Engineer: A tryptophan on a β-strand, offering both its ring and its backbone, marks this site on a bacterial WGR domain-containing protein. The binder is a nanobody, numbered sequentially along its chain and not by an antibody scheme.

The target sequence is: MAKRRRYLTARLPDGYVKTIGPTASPFTHYWRIVATLANGKTEVFWGHTATLAEAKRKRLALDDAARQRGWRDHRFEIVALEASDTPPE

The starting nanobody is: EVQLLESGGGEVQPGGSLRLSCAASGFTVVSSSTHWYRQAPGKQREWVSTIGFDGTAYYAESVKGRFTISRDNAKNTLYLQMSSLRAEDTAVYYCARDGDYDEDVYVWGQGTLVTVKP

Here is the predicted structure of the unmutated complex.
């Protein structure tokens, strides 16, 4: 099924907002990792997936990756994208 | 440091084929969703294709059946095989990946030009 071009907005509980588009991409979910690395530095990784299931698979792989890299702490957030025909505020 | 470098663009006749490559460093293509976008002169950048974390490929309707996205883990390289090229496929093609650090945008390459001429 072809996707019409629209804006896709992630709104996280902490108030962070990220919008992409306009795009015909099939994305449905946004994910974000906030990690404290072994050296104490905070890094943020984020992306989009076409399904919730793909985002959940990335979460499941995260604990092993964090252990292998020696991260001190991490949290993983998934939110559904909100579609709109006009740029959000 | 993440870097992406596109190559393989050029001039081609309608109906022709090209294969674009995107060499990645600083991450593995198998561990991220990676994307192809394109931008024709005077137009906004538009999504073309994505290969997801799980390896599933997605395509814009305008290229479905003509373009194939793939990756080569040994070379850490993303590909876009283009066939049955049309004049409207003329654009600068960019590879992109999901973002990291404090970036509000995808990580983008510098682009490779594809020109389809009669």
């Amino acid at each position: 099924m072809a996707k019409r071009r629209r804006y896709l907005t992630a709104r996280l509980p902490d108030g962070y907002v990220k919008t992409i588009g306009p795009t015909a991409s099939p994305f449905t979910h946004y994910w974000r990792i906030v990690a404290t690395l072994a050296n104490g530095k905070t890094e943020v990784f984020w992306g989009h997936t076409a399904t919730l299931a793909e985002a959940k698979r990335k979460r499941l792989a995260l604990d092993d990756a964090a252990r292998q890299r020696g991260w001190r702490d991490h949290r993983f957030e998934i939110v559904a994208l909100e579609a709109s025909d006009t740029p959000p505020e | 440091e993440v870097q992406l470098l596109e190559s393989g663009g050029g001039e081609v006749q309608p109906g022709g084929s090209l294969r674009l490559s995107c060499a990645a460093s600083g991450f593995t293509v198998v561990s991220s969703s990676t994307h192809w976008y394109r931008q024709a002169p005077g137009k906004q950048r538009e999504w073309v294709s994505t290969i997801g974390f799980d390896g599933t490929a997605y395509y814009a309707e305008s290229v479905k059946g003509r373009f194939t996205i793939s990756r080569d883990n040994a070379k850490n390289t993303l590909y876009l095989q283009m066939s049955s090229l049309r004049a409207e496929d003329t654009a600068v093609y960019y590879c992109a990946r999901d973002g990291d650090y404090d970036e509000d945008v995808y990580v983008w390459g510098q682009g490779t030009l594809v020109t389809v001429k009669p």

How do they meet?

Analyst: That residue is Trp46, and the binder's CDR3 runs along its strand. CDR1 and CDR2 reach the target helix bearing Glu54, Arg57 and Lys58, while framework residues cover a nearby loop. Every structure and binding effect here is a computational prediction, not a measurement. Each variant is compared with the working design, the best one so far.

Engineer: What does D54Q do in CDR2?

Analyst: Predicted binding is reduced. The binder's Asp54 forms a salt bridge with the target's Arg57, though it also lies near the like-charged Glu54. Glutamine removes both attraction and repulsion, and the variant has no reliable placement, which suggests the attraction matters more. Asp54 stays.

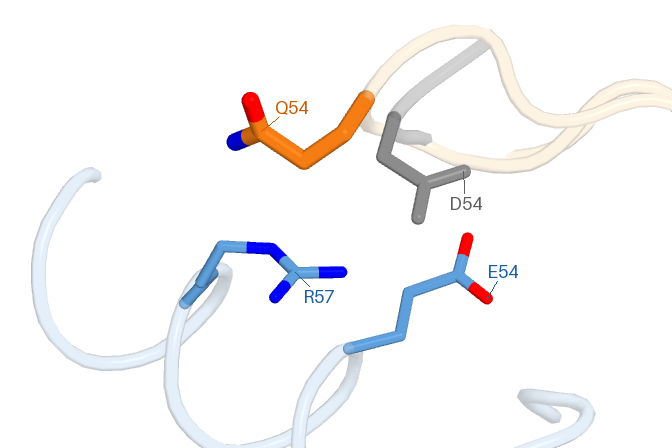
D54Q beside target Glu54 and Arg57, with the old side chain gray, the new one orange and target residues blue. Each close-up shows one of several predicted models, with close polar atoms joined by dashes; the text counts only contacts that most of the models share.

Engineer: And S31W, in CDR1?

Analyst: Computed binding holds about level. Either residue hydrogen-bonds through its backbone to the target's Lys58, and tryptophan adds packing against Leu62 and Trp71. The contacts don't explain why that brings no gain. The working design keeps serine.

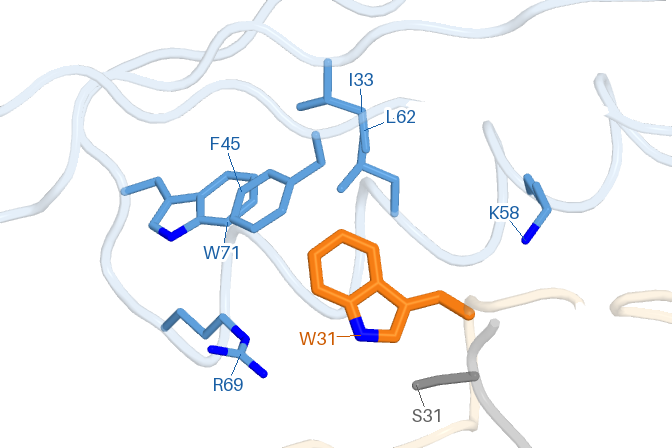
S31W with target Phe45, Lys58, Leu62 and Trp71.

Engineer: How does D98N fare in CDR3?

Analyst: It scores far below the working design. The binder's Asp98 rests against the target's Trp31 and Gly47, whereas with asparagine the binding arrangement is uncertain. The two side chains are almost the same size, so the lost charge or altered hydrogen bonding is the likely cause.

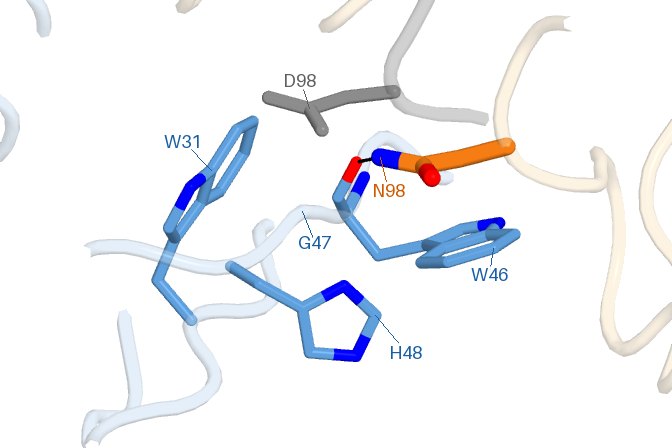
D98N among target Trp31, Trp46, Gly47 and His48.

Engineer: What about T50Y, at the start of CDR2?

Analyst: The modelled interaction gets stronger. Threonine touches the target's Phe27. Tyrosine keeps that contact and also reaches Glu54 on the target helix, packing against it and forming a hydrogen bond. A long ring tipped with a hydroxyl seems well suited to spanning loop and helix. T50Y joins the working design.

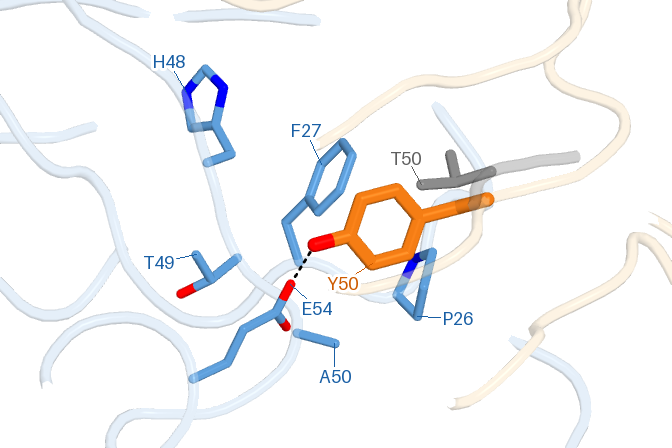
T50Y with target Pro26, Phe27, His48 and Glu54.

Engineer: On that background, what comes of G99Y in CDR3?

Analyst: Computed binding goes down sharply. The binder's Gly99 pairs backbone to backbone with the target's Trp46, as neighbouring strands do in a sheet. The tyrosine variant cannot be placed with confidence, plausibly because such a close approach leaves no room for a ring.

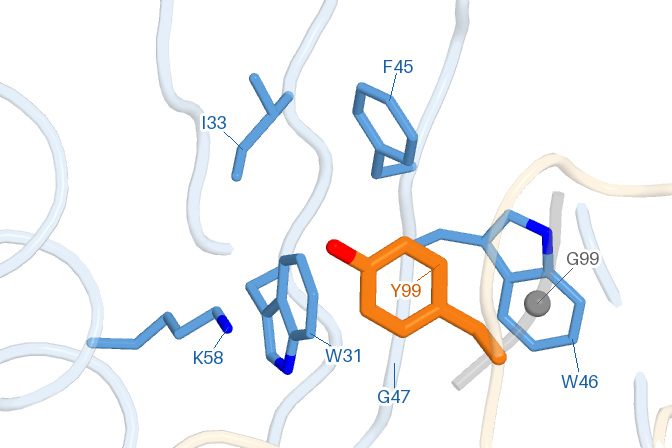
G99Y near target Trp31, Phe45, Trp46 and Gly47.

Engineer: Further along CDR3, how does Y106H compare?

Analyst: It is predicted to be very harmful. The binder's Tyr106 lies against the target's Trp46 and His48 and hydrogen-bonds to the latter. Histidine is also aromatic and polar, yet yields no dependable complex. Its shorter side chain may be unable to supply both the packing and the bond.

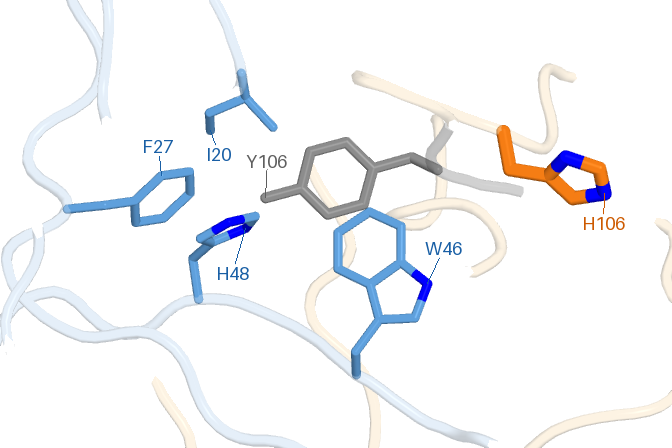
Y106H with target Ile20, Phe27, Trp46 and His48.

Engineer: And V105P, next door?

Analyst: Predicted binding is greatly reduced. The binder's Val105 only grazes the target's Lys18 and Trp46, so lost contacts hardly explain why the proline variant's docking is uncertain. Proline restricts the backbone and lacks an amide hydrogen, which may distort CDR3.

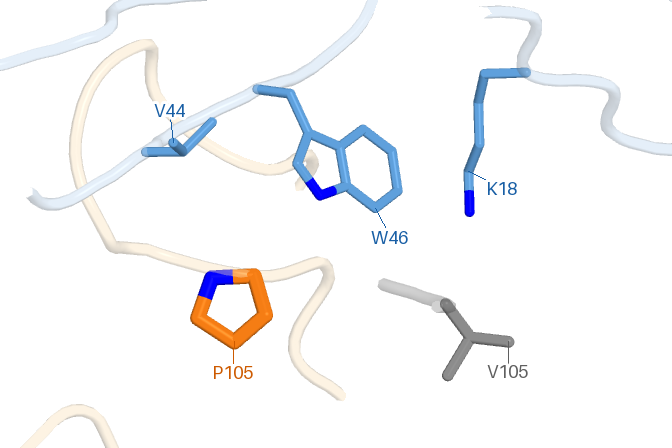
V105P laid onto the earlier design's pose, with target Lys18, Val44 and Trp46.

Engineer: What does G99E do in CDR3?

Analyst: The modelled interaction gets much weaker. Glycine's backbone bond to the target's Trp46 gives way to an unresolved arrangement. Since a flexible acid and an aromatic ring fare alike, the position probably needs glycine's small size or backbone freedom.

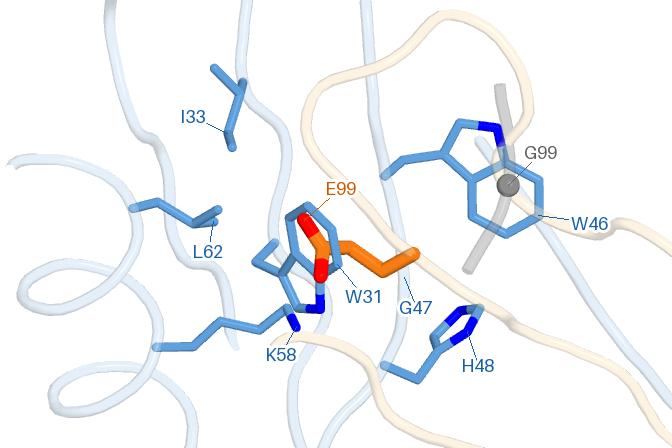
G99E laid onto the earlier design's pose, with target Trp31, Trp46, Gly47 and Lys58.

Engineer: How about D54V in CDR2?

Analyst: This variant scores far below the working design. Valine cannot make aspartate's salt bridge to the target's Arg57, and no convincing fit emerges. As with glutamine, relieving the repulsion from the target's Glu54 apparently fails to repay the loss.

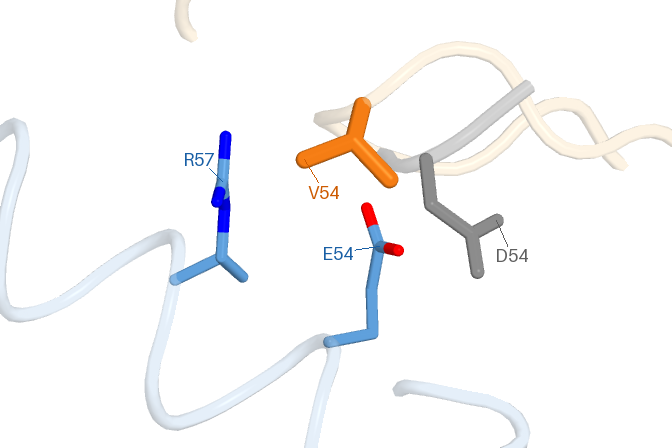
D54V beside target Glu54 and Arg57.

Engineer: What happens with D98E in CDR3?

Analyst: Computed binding drops steeply. In the current working design, Asp98 touches the target's Trp31 and forms a salt bridge with Lys58. Glutamate keeps the charge but adds a methylene, and the binder's position becomes doubtful. Taken with D98N, this suggests that both charge and length matter.

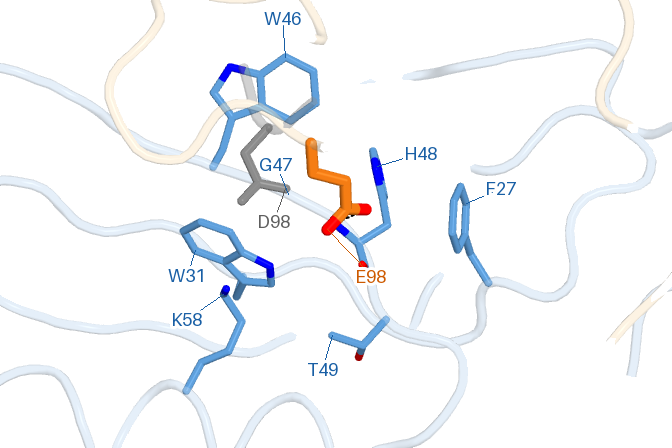
D98E with target Trp31, Trp46, His48 and Lys58.

Engineer: And D100M, in the same loop?

Analyst: Predicted binding is improved. The binder's Asp100 now merely brushes the target's Val44 and Trp46, while methionine settles against Phe45. A flexible, nonpolar side chain is probably a better partner for that ring than a carboxylate, which prefers water. D100M is carried forward with T50Y.

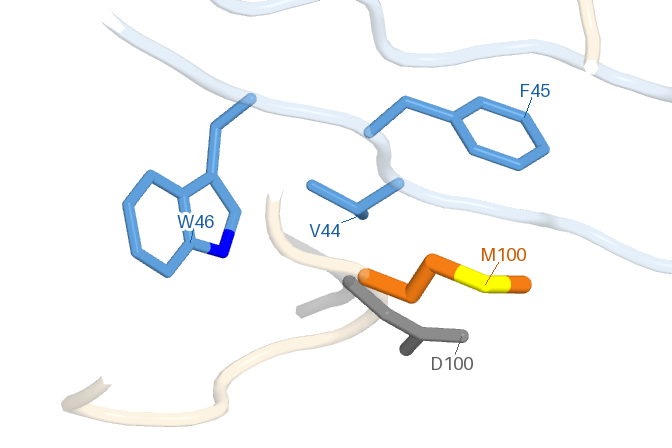
D100M along target Val44, Phe45 and Trp46.

Engineer: What does Y50D do in CDR2?

Analyst: The replacement is predicted to be strongly harmful. Here the binder's Tyr50 packs against the target's Phe27 and Glu54, with hydrogen bonds to Glu54 and the His48 backbone. Aspartate gives no trustworthy placement. It is probably too short to span the gap, and Glu54 may repel it. Tyrosine stays.

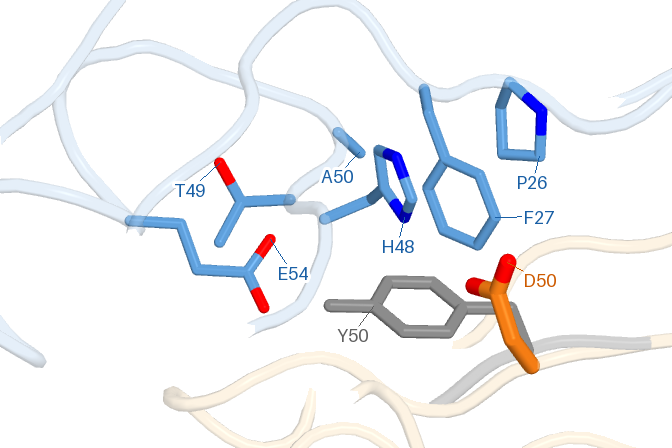
Y50D laid onto the earlier design's pose, with target Phe27, His48 and Glu54.

Engineer: How does V30I fare in CDR1?

Analyst: Predicted binding is essentially unchanged. Valine contacts Leu62 on the target helix, and the larger isoleucine reaches Ala61 too. As with S31W, extra packing from CDR1 brings no evident benefit, so valine remains.

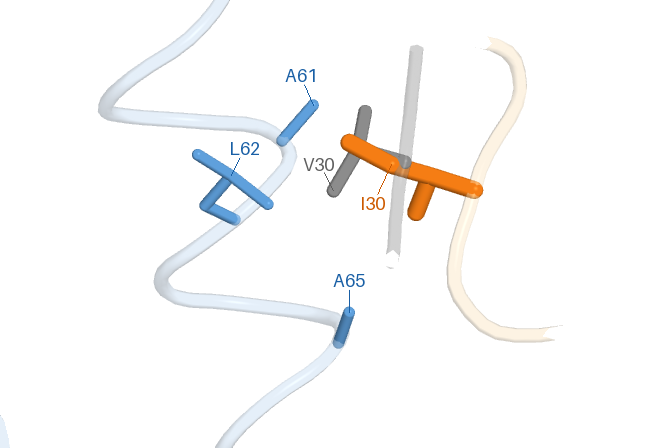
V30I with target Ala61, Leu62 and Ala65.

Engineer: What about V105F in CDR3?

Analyst: Computed binding goes up, though the contacts don't show why. Valine skims the target's Lys18 and Trp46, phenylalanine only skims Trp46, and the binder's Asp104 loses its backbone hydrogen bond to Lys18. An effect on loop shape is possible, and would fit the proline result too. V105F enters the working design.

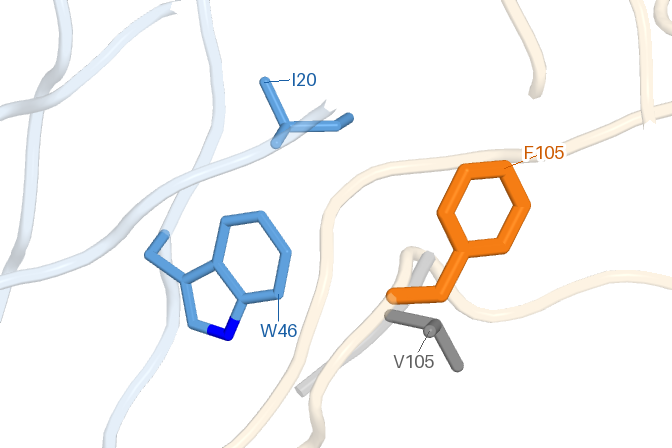
V105F near target Ile20 and Trp46.

Engineer: With that in place, what does Y106T do?

Analyst: The modelled interaction gets far weaker. Tyrosine's packing with the target's Trp46 and His48 disappears, along with its hydrogen bond, and threonine finds no lasting contact. The nanobody shifts. Its Asp54 regains a salt bridge to the target's Arg57, and its Tyr101 packs against Trp46 and bonds to the His48 backbone. Meanwhile, binder Phe27, Val30 and Phe53 lose their packing with target Arg69, Leu62 and Arg57, respectively. Tyr106 therefore seems to help set the whole orientation.

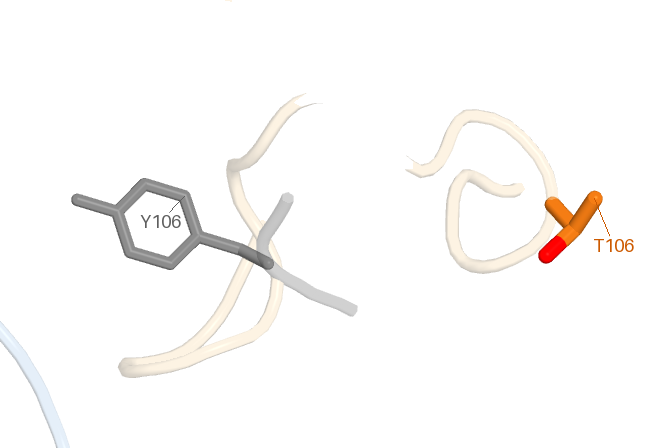
Y106T with the old binder laid onto the new pose and no target residue close enough to be drawn.

Engineer: And Y106M?

Analyst: It scores far below the working design. Methionine is hydrophobic but has neither the ring that meets the target's Trp46 nor the hydroxyl suited to bonding with His48, and the complex is poorly defined. Together with histidine and threonine, it points to a need for tyrosine's combination of ring, reach and polar tip.

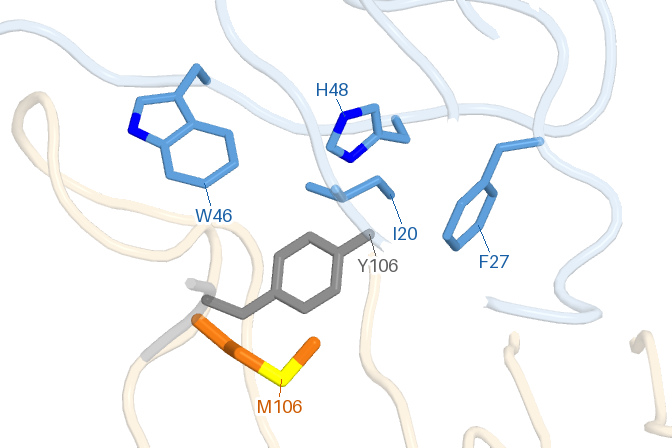
Y106M with target Ile20, Phe27, Trp46 and His48.

Engineer: Which design comes out best overall?

Analyst: T50Y/D100M/V105F. Its predicted binding is far above that of the start, and its interface is modelled with confidence.

Its sequence is: EVQLLESGGGEVQPGGSLRLSCAASGFTVVSSSTHWYRQAPGKQREWVSYIGFDGTAYYAESVKGRFTISRDNAKNTLYLQMSSLRAEDTAVYYCARDGMYDEDFYVWGQGTLVTVKP

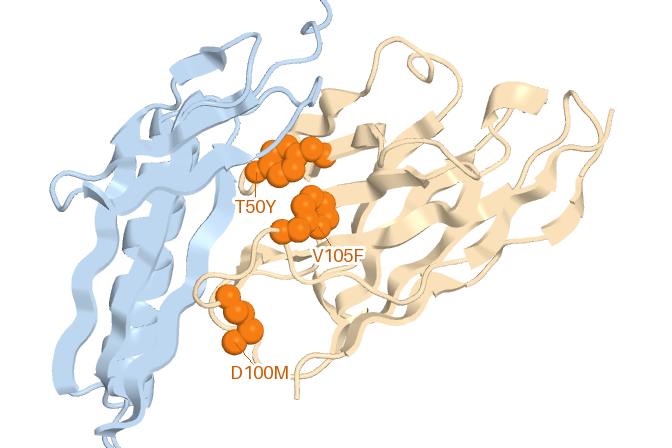
The whole final complex, with the target pale blue, the binder pale orange and the side chains of T50Y/D100M/V105F as orange spheres.

Engineer: So what does this target want from a binder?

Analyst: The predictions favor a CDR3 that pairs with the target's strand, binder Gly99 bonding to the backbone of Trp46 and binder Tyr101 to that of Val44. Around this pairing, they favor a short acid at 98 for the target's Lys58, a nonpolar methionine at 100 for Phe45, and tyrosine at 106 for Trp46 and His48. Phenylalanine is preferred at 105, for unclear reasons.

In CDR2, they favor tyrosine at 50, linking the target's Phe27 and Glu54. Aspartate at binder position 54 scores above both neutral replacements, although its salt bridge to Arg57 comes and goes and is not among the final contacts. The binder's aromatic Trp47, Phe53 and Tyr58 also line the interface, but no variant tests them.

The changes to avoid are larger residues at 99, proline at 105, loss of charge at 54 or 98, a longer acid at 98, and giving up the tyrosine at 50 or 106. Added bulk at 30 or 31 is predicted to be harmless but brings no gain.